# A nanobody against dipteran ocnus

The target was ocnus, a Janus/ocnus family protein from Diptera, possibly represented here by a single domain.

Target sequence: MVDAKLDALETVNIDEGRFKYILIKVYGKEQTDGTEPSKLIVRGFTRSGFHSDIYDEVTELLQPLGLDSECLGGGKIEHRPDLKHIRIFSYSQGFGKADHYEARKLLLTKYPDYKIEVSDSDAY

Starting nanobody: QVQLQESGGGLVQAGGSLRLSCAASGRTLILNTMGWFRQAPGKEREFVATIRRRSGSTYYTDSVKGRFTISRDNAKNTVYLQMNSLKPDDTAVYYCAASSGLRLDGTDGESRIYWGQGTQVTVSS

Backbone model:
């Protein structure tokens, strides 16, 4: 059985502009065959001062759904919808650097006609 | 919102063993990393060991490798430090630490680190 609450969770939820983002692995309920379904999601909000603020918000929403999670790192996003352009860069000091190419793949599921660039430098 | 309670410290002779426990309560699902630090009298607090919540990956400072083992019981939200072959140099207050991040270094505001109150370990010769 696929976990319906996990499946309904948005893959991508980001603001417009420039903000911190995190890559999160979310786990569904263990199936009767012992497997544990999981899904990667991207979250980032202009209102968040720290990467941990994003994770706090997400886990507050996941808790009543019974969904466990793990933050796999972070960075920053610049989202220019007027140009259909996203740039992914930087890292989280606390969570480490996310796999920005994985984040790009997920973002393309919501923004398939965008140019999405990864700036894979060590600059913050 | 997260509380850490250590136990298991005490006095032990060199060559002996102790097992420290750290029970986490509150919003424990946000804790990706838990671990142990120690502070000897007159010295700065130093890293001892960490364990990742989901993967179980462990890391140790060099001076304790092969002697100390960190483990966890996810059902109890408890992390253990098994300390074997104890030396007088291991005498310190041992602090449990937990973070939502990968690191317990606490170098900026990006990482929230929760600390226990500490438990004394004294190794006599």
């Amino acid at each position: 059985m696929v976990d319906a609450k996990l499946d309904a969770l948005e893959t991508v939820n980001i603001d417009e502009g420039r903000f911190k983002y995190i890559l999160i692995k979310v786990y569904g309920k263990e199936q009767t065959d012992g497997t544990e379904p999981s899904k990667l999601i991207v979250r980032g909000f202009t209102r968040s001062g720290f990467h941990s603020d994003i994770y706090d918000e997400v886990t507050e929403l996941l808790q009543p759904l019974g969904l466990d999670s793990e933050c796999l790192g972070g960075g920053k996003i610049e989202h220019r919808p007027d140009l259909k352009h996203i740039r992914i860069f930087s890292y989280s000091q606390g969570f480490g650097k996310a796999d920005h190419y994985e984040a790009r793949k997920l973002l393309l599921t919501k923004y398939p006609d965008y140019k999405i660039e990864v700036s894979d430098s060590d600059a913050y | 919102q997260v509380q850490l309670q250590e136990s298991g410290g005490g006095l032990v002779q060199a060559g002996g063993s102790l097992r420290l426990s750290c029970a986490a309560s509150g919003r424990t699902l946000i804790l990706n990393t838990m671990g142990w630090f120690r502070q000897a009298p007159g010295k700065e607090r130093e890293f001892v060991a960490t364990i990742r919540r989901r993967s179980g990956s462990t890391y140790y400072t060099d001076s304790v490798k092969g002697r100390f083992t960190i483990s966890r019981d996810n059902a109890k939200n408890t992390v253990y430090l098994q300390m074997n072959s104890l030396k007088p140099d291991d005498t310190a207050v041992y602090y449990c630490a937990a973070s939502s991040g990968l690191r317990l270094d606490g170098t900026d505001g990006e990482s929230r680190i929760y600390w226990g109150q500490g438990t004394q370990v004294t190794v006599s010769s």

The site comprised a helical face (S52, Y55, D56, T59, E60), strands (Y27, D68 to C71) and loops (E36, F50, S92 to G96). Numbering is sequential along each chain and follows no antibody scheme. All structures and binding outcomes were computed, and none was measured. Each variant was built on the best design so far, called the reference, and compared with it.

## CDR1 between helix and strand

L29A/N32Q changed two loosely engaged residues: L29 grazed target Y55 and D68, and N32 grazed target Y55 and S69 to C71. With these edits, binding was predicted to be far better, and the variant became the reference. A29 rested against target T59, while Q32 met target F95 and hydrogen-bonded to Y55 and the C71 backbone. Glutamine's extra reach probably helped, although the edits were not separated here.

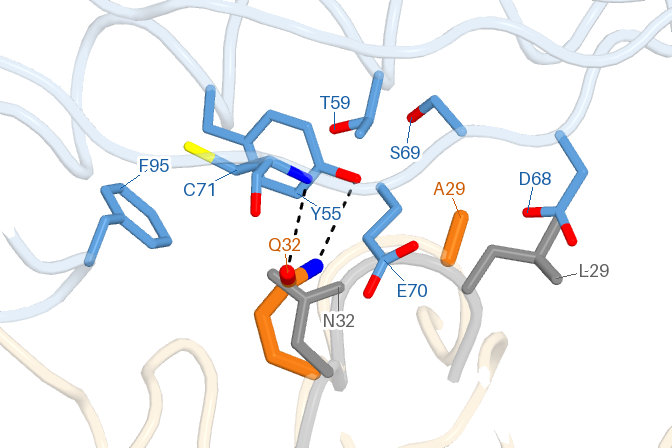
L29A/N32Q near target Y55, T59, C71 and F95, with old side chains gray, new ones orange and target residues blue. Dashes in these pictures mark polar contacts in a single prediction; a bond that most other predictions lack is treated as absent in the text.

## Arginines of CDR2 and the neighboring loops

R53S replaced an arginine that formed a salt bridge with target D68 and a hydrogen bond to the S69 backbone. Predicted affinity fell sharply. The nanobody could no longer be placed reliably, perhaps because a short, neutral serine could replace neither interaction.

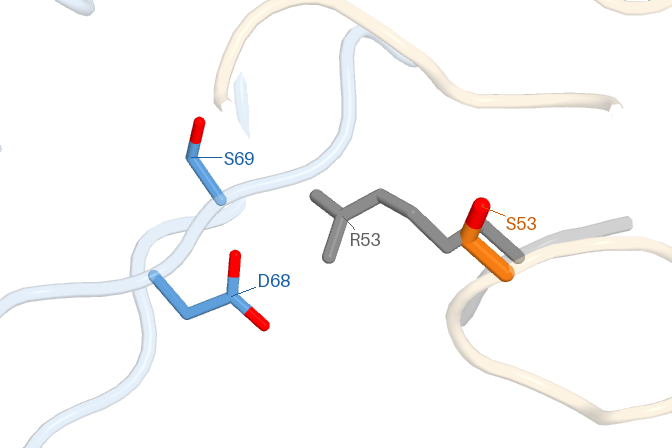
R53S beside target D68 and S69.

In CDR3, R112D reversed a charge paired with target D56. The modelled comparison strongly favored the reference. D112 found no stable partner, and a carboxylate was probably unwelcome near that acidic helix.

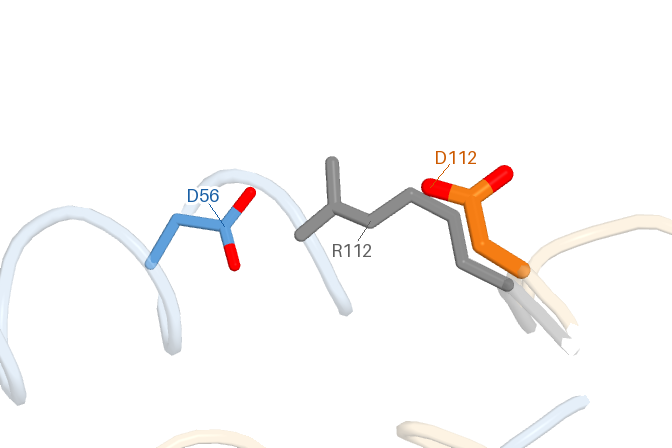
R112D beside target D56.

R52T altered the CDR2 arginine that bridged to target E70. With threonine there, binding was expected to be far poorer. No dependable pose emerged, so the loss of a long, positive side chain near the acidic strand was only a plausible cause.

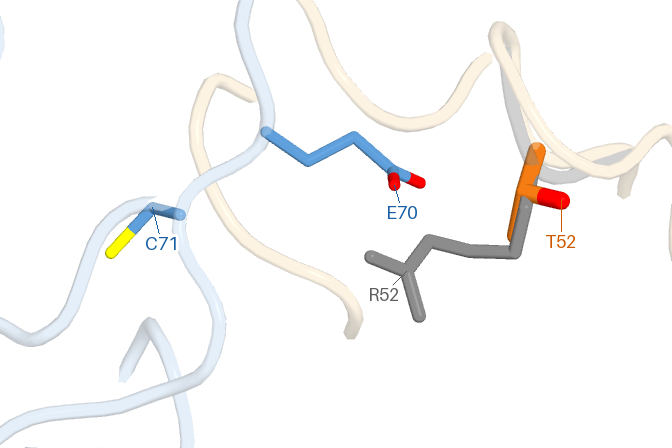
R52T near target E70 and C71.

R27N/A29V/R54G/S55G spanned CDR1 and CDR2. R27 had engaged target D56, T59 and E60, and A29 target T59. R54 had lain against target Y27 and E70 and bridged to E36 and D68, while S55 skimmed target E70. Computed affinity was greatly reduced. The binding geometry became uncertain; losing both arginines was a reasonable suspect, but no edit could be singled out.

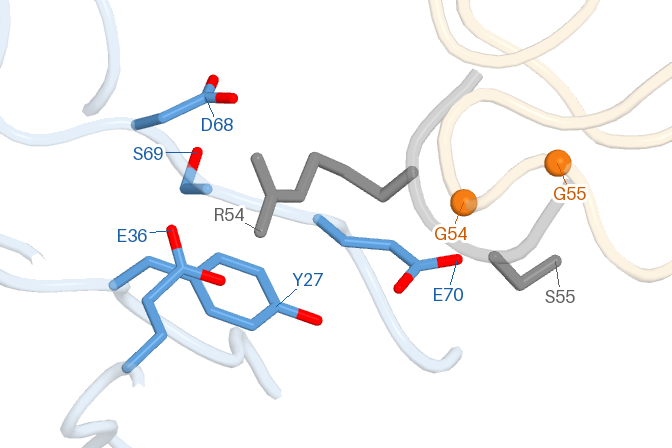
R54G/S55G laid onto the reference pose, near target Y27, E36, D68 and E70.

## The helical face and its surroundings

I30K replaced a CDR1 isoleucine lying against target T59. The predicted advantage went to the variant, which became the reference. K30 lay along target Y55 and T59 and formed a salt bridge with D56, suggesting that this spot suited a hydrocarbon stem with a positive tip. Elsewhere, binder R27 lost its hydrogen bonds to target D56 and T59. Binder R52 lost its bridge to target E70, so that bridge alone may not have explained R52T.

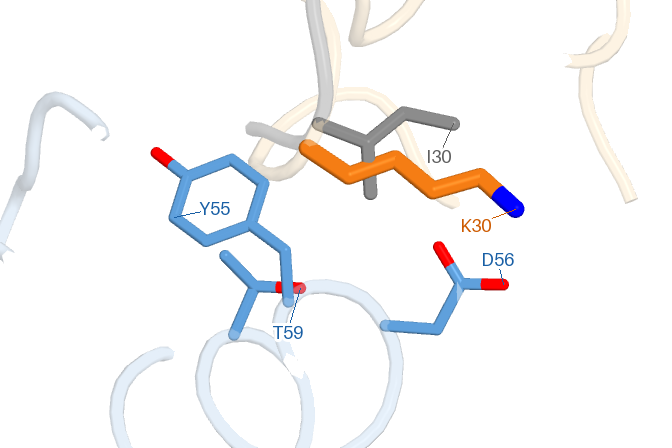
I30K against target Y55, D56 and T59.

K30F/D108L exchanged that lysine along with an aspartate hydrogen-bonded to the target G94 backbone. Binding was predicted to be much poorer. F30 still touched target Y55, D56 and T59 but offered no charge, and L108 had no lasting contact. Either missing polar interaction could have mattered.

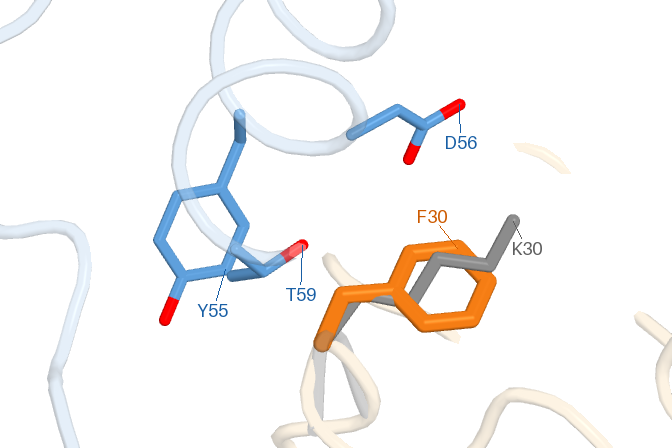
K30F against target Y55, D56 and T59.

Q32N/L102G shortened two residues that bonded to target backbone: Q32 at C71, also touching Y55, and L102 at G94, also touching F95. Modelled affinity dropped steeply. N32 lay against target E70 without the C71 bond, and G102 only brushed target G94. Asparagine was probably too short, and glycine may have loosened CDR3.

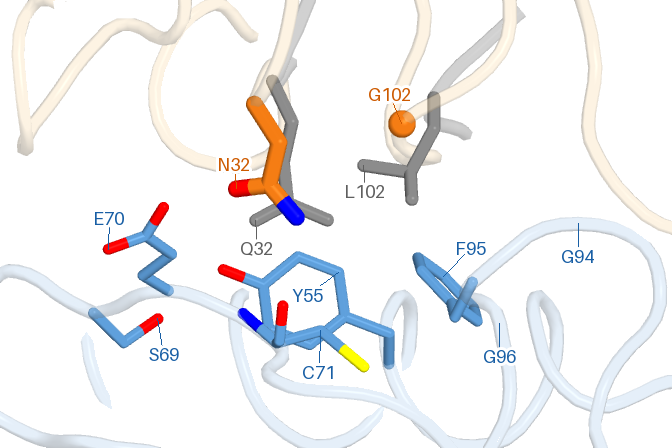
Q32N/L102G among target Y55, E70, C71, G94 and F95.

## CDR3 and CDR1 across the site

E110T changed a well-connected CDR3 glutamate, which bridged to target K20, touched F50, and hydrogen-bonded to H51, S52, S92 and Y124. The reference came out ahead in predicted binding. T110 kept only the contact with target F50, presumably lacking the length and charge for the polar network.

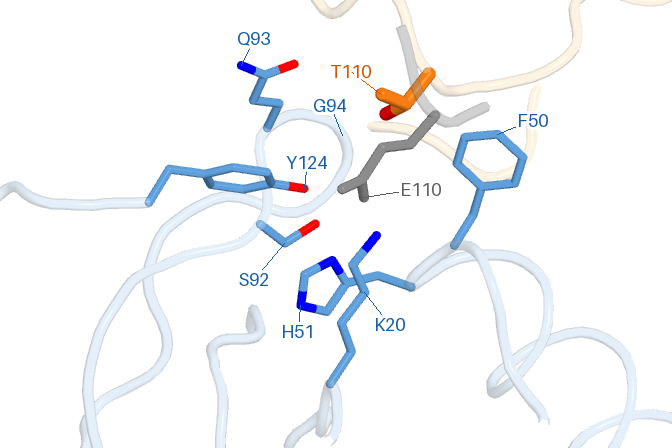
E110T among target K20, F50, H51, S92 and Y124.

Q32V replaced the glutamine that lay against target Y55 and bonded to the C71 backbone. With valine, binding was expected to be far weaker. V32 touched target F95 instead, and binder K30 lost contact with target T59. As a single edit, this supported the idea that the position needed an amide able to reach the strand.

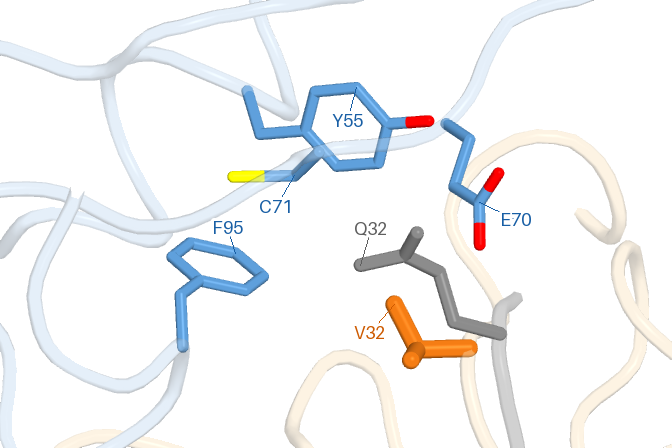
Q32V near target Y55, C71 and F95.

R27Y replaced the CDR1 arginine paired with target E60. Predicted affinity was reduced. The tyrosine settled against target Q63, apparently an inadequate trade for the salt bridge.

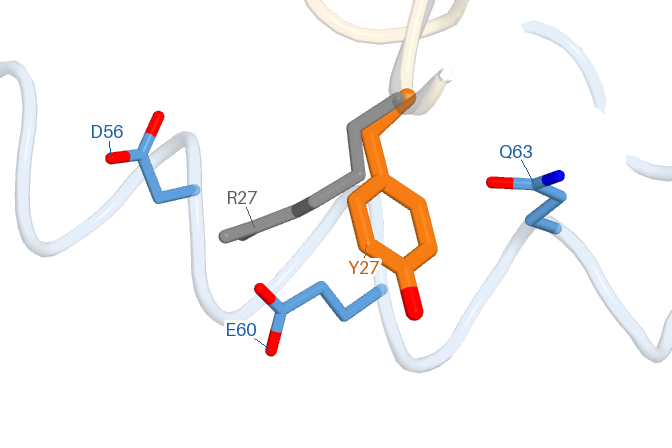
R27Y near target D56, E60 and Q63.

A29L/E110R enlarged an alanine that grazed target Y55 and T59 and reversed the charge facing target K20. The computed comparison went heavily to the reference. L29 reached target Q63 and D68, R110 retained only target F50, and binder K30 lost its bridge to target D56. A displaced CDR1 and the broken glutamate network could both have contributed.

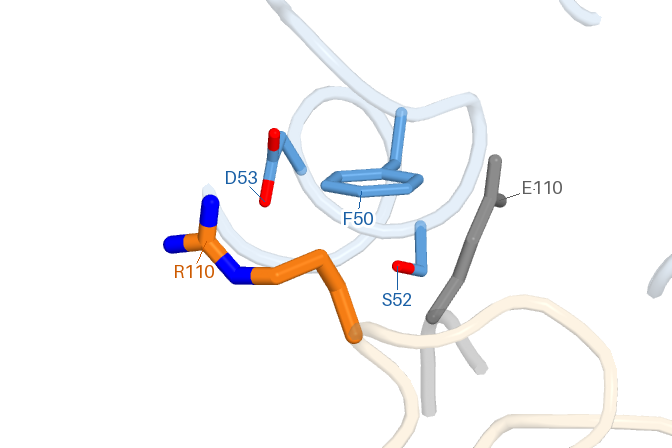
E110R near target F50, S52 and D53, with the old binder laid onto the new pose.

## CDR3 at the aromatic loops

G106S/G109Y/E110T/S111M reworked CDR3. E110 held its polar network, but G106 had no stable partner, G109 skimmed target F50 and Q93, and S111 skimmed target S52 and G94. With these edits, binding was predicted to improve, and all four were carried forward. Y109 and T110 both met target F50, M111 lay against target S52, G94 and F95, and S106 remained free. Since E110T alone had been unfavorable, the new tyrosine and methionine packing plausibly outweighed its cost, though neither was tested alone.

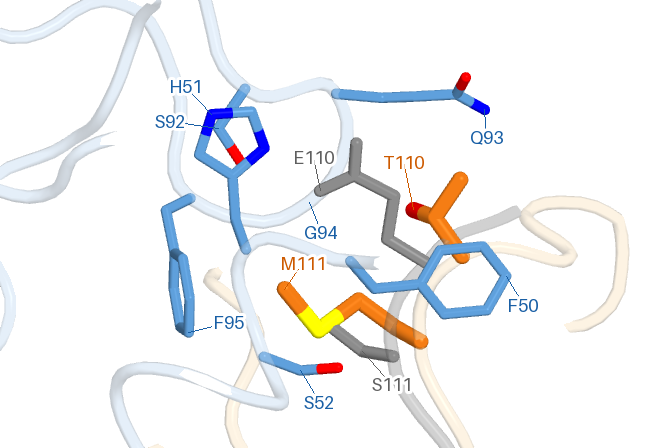
E110T/S111M among target F50, S52, G94 and F95.

S100A removed the hydroxyl from a serine resting on target F95. Predicted affinity was essentially unchanged, and the reference kept serine. Alanine made the same contact, so the hydroxyl seemed to add little.

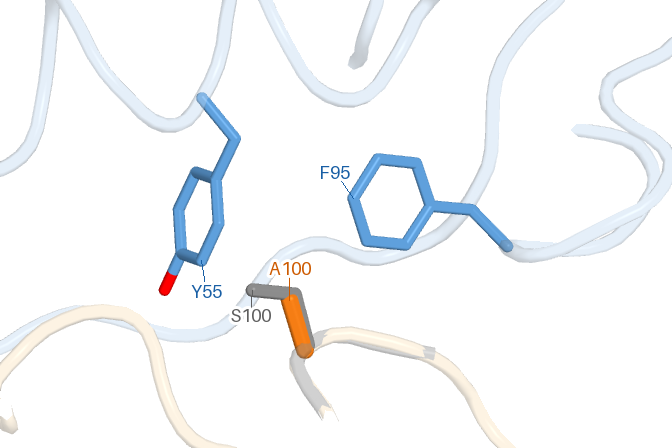
S100A near target Y55 and F95.

## The strand and loop contacts together

R53M/R54L/G101F/D108N changed the arginines paired with target D68 and E36, a glycine grazing target G94 and F95, and an aspartate now bonded to target Q93. The reference held a large predicted advantage. The variant had no reliable placement; neutralizing CDR2 was a likely cause, given R53S, but the CDR3 edits could not be excluded.

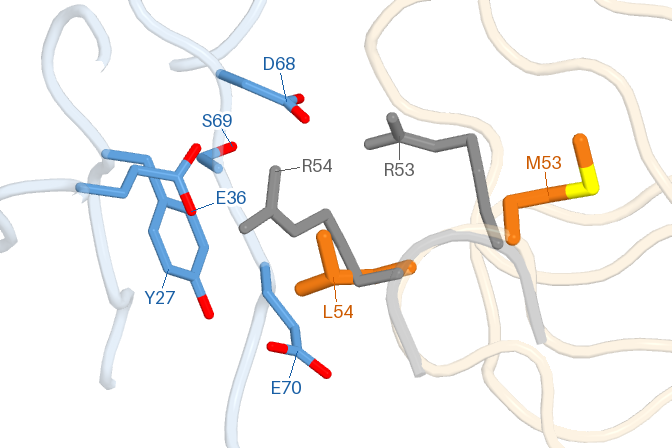
R53M/R54L laid onto the reference pose, near target Y27, E36, D68 and E70.

K30S/Q32N/S106G/T110E altered the binder's partners for target D56 and C71, the free S106, and the threonine on target F50. Binding was expected to be far poorer. S30 hydrogen-bonded to target D56 in place of the salt bridge, N32 only brushed target Y55, S69 and C71, and G106 stayed free. E110 regained target K20, H51 and Y124, which apparently could not offset the CDR1 losses.

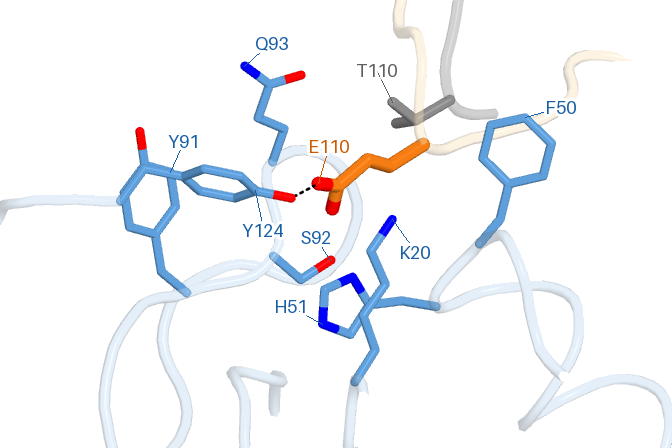
T110E among target K20, F50, H51 and Y124.

A29S/R54A/L102M/T110S involved all three CDRs. A29 had grazed the target helix, R54 had bridged to target E36 and D68, L102 had held target G94 and F95, and T110 had touched target F50. Computed affinity was much reduced. No trustworthy pose was available to explain this, although every variant lacking R54 had behaved similarly.

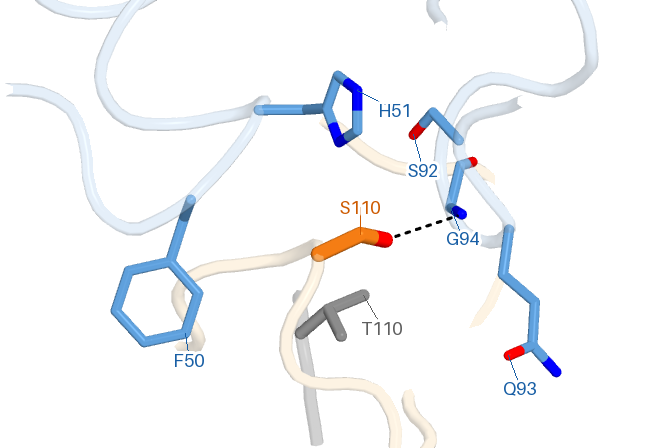
T110S near target F50, H51 and Q93.

## The whole interface

The best design came from the G106S/G109Y/E110T/S111M variant and also carried L29A/I30K/N32Q. It was predicted to bind far better than the starting nanobody, with a confidently modelled interface.

Final sequence: QVQLQESGGGLVQAGGSLRLSCAASGRTAKLQTMGWFRQAPGKEREFVATIRRRSGSTYYTDSVKGRFTISRDNAKNTVYLQMNSLKPDDTAVYYCAASSGLRLDSTDYTMRIYWGQGTQVTVSS

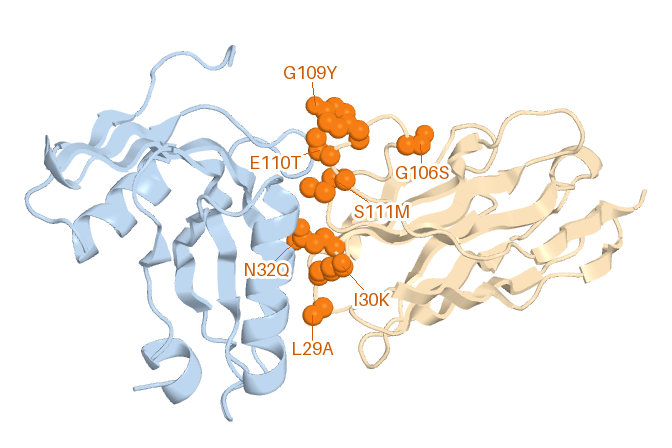
The final complex, with the target pale blue, the binder pale orange and side chains differing from the start as orange spheres.

The predictions favored long, positive side chains facing the target's acids: binder R27 at E60, K30 at D56, R53 at D68, and R54 at E36 and D68, though R54 was only ever changed alongside other residues. They also favored keeping binder R52 and R112, even though neither was among the final contacts. At binder position 32 they preferred glutamine, which reached the target C71 backbone.

Around target F50, G94 and F95, the preference was for substantial aromatic or aliphatic side chains, as in binder L102, Y109 and M111, on the evidence of combined edits. Binder position 100 accepted serine or alanine, and alanine served at 29. The changes to avoid were neutralizing or reversing the binder's positive charges, shortening Q32, and giving up E110 without adding packing nearby.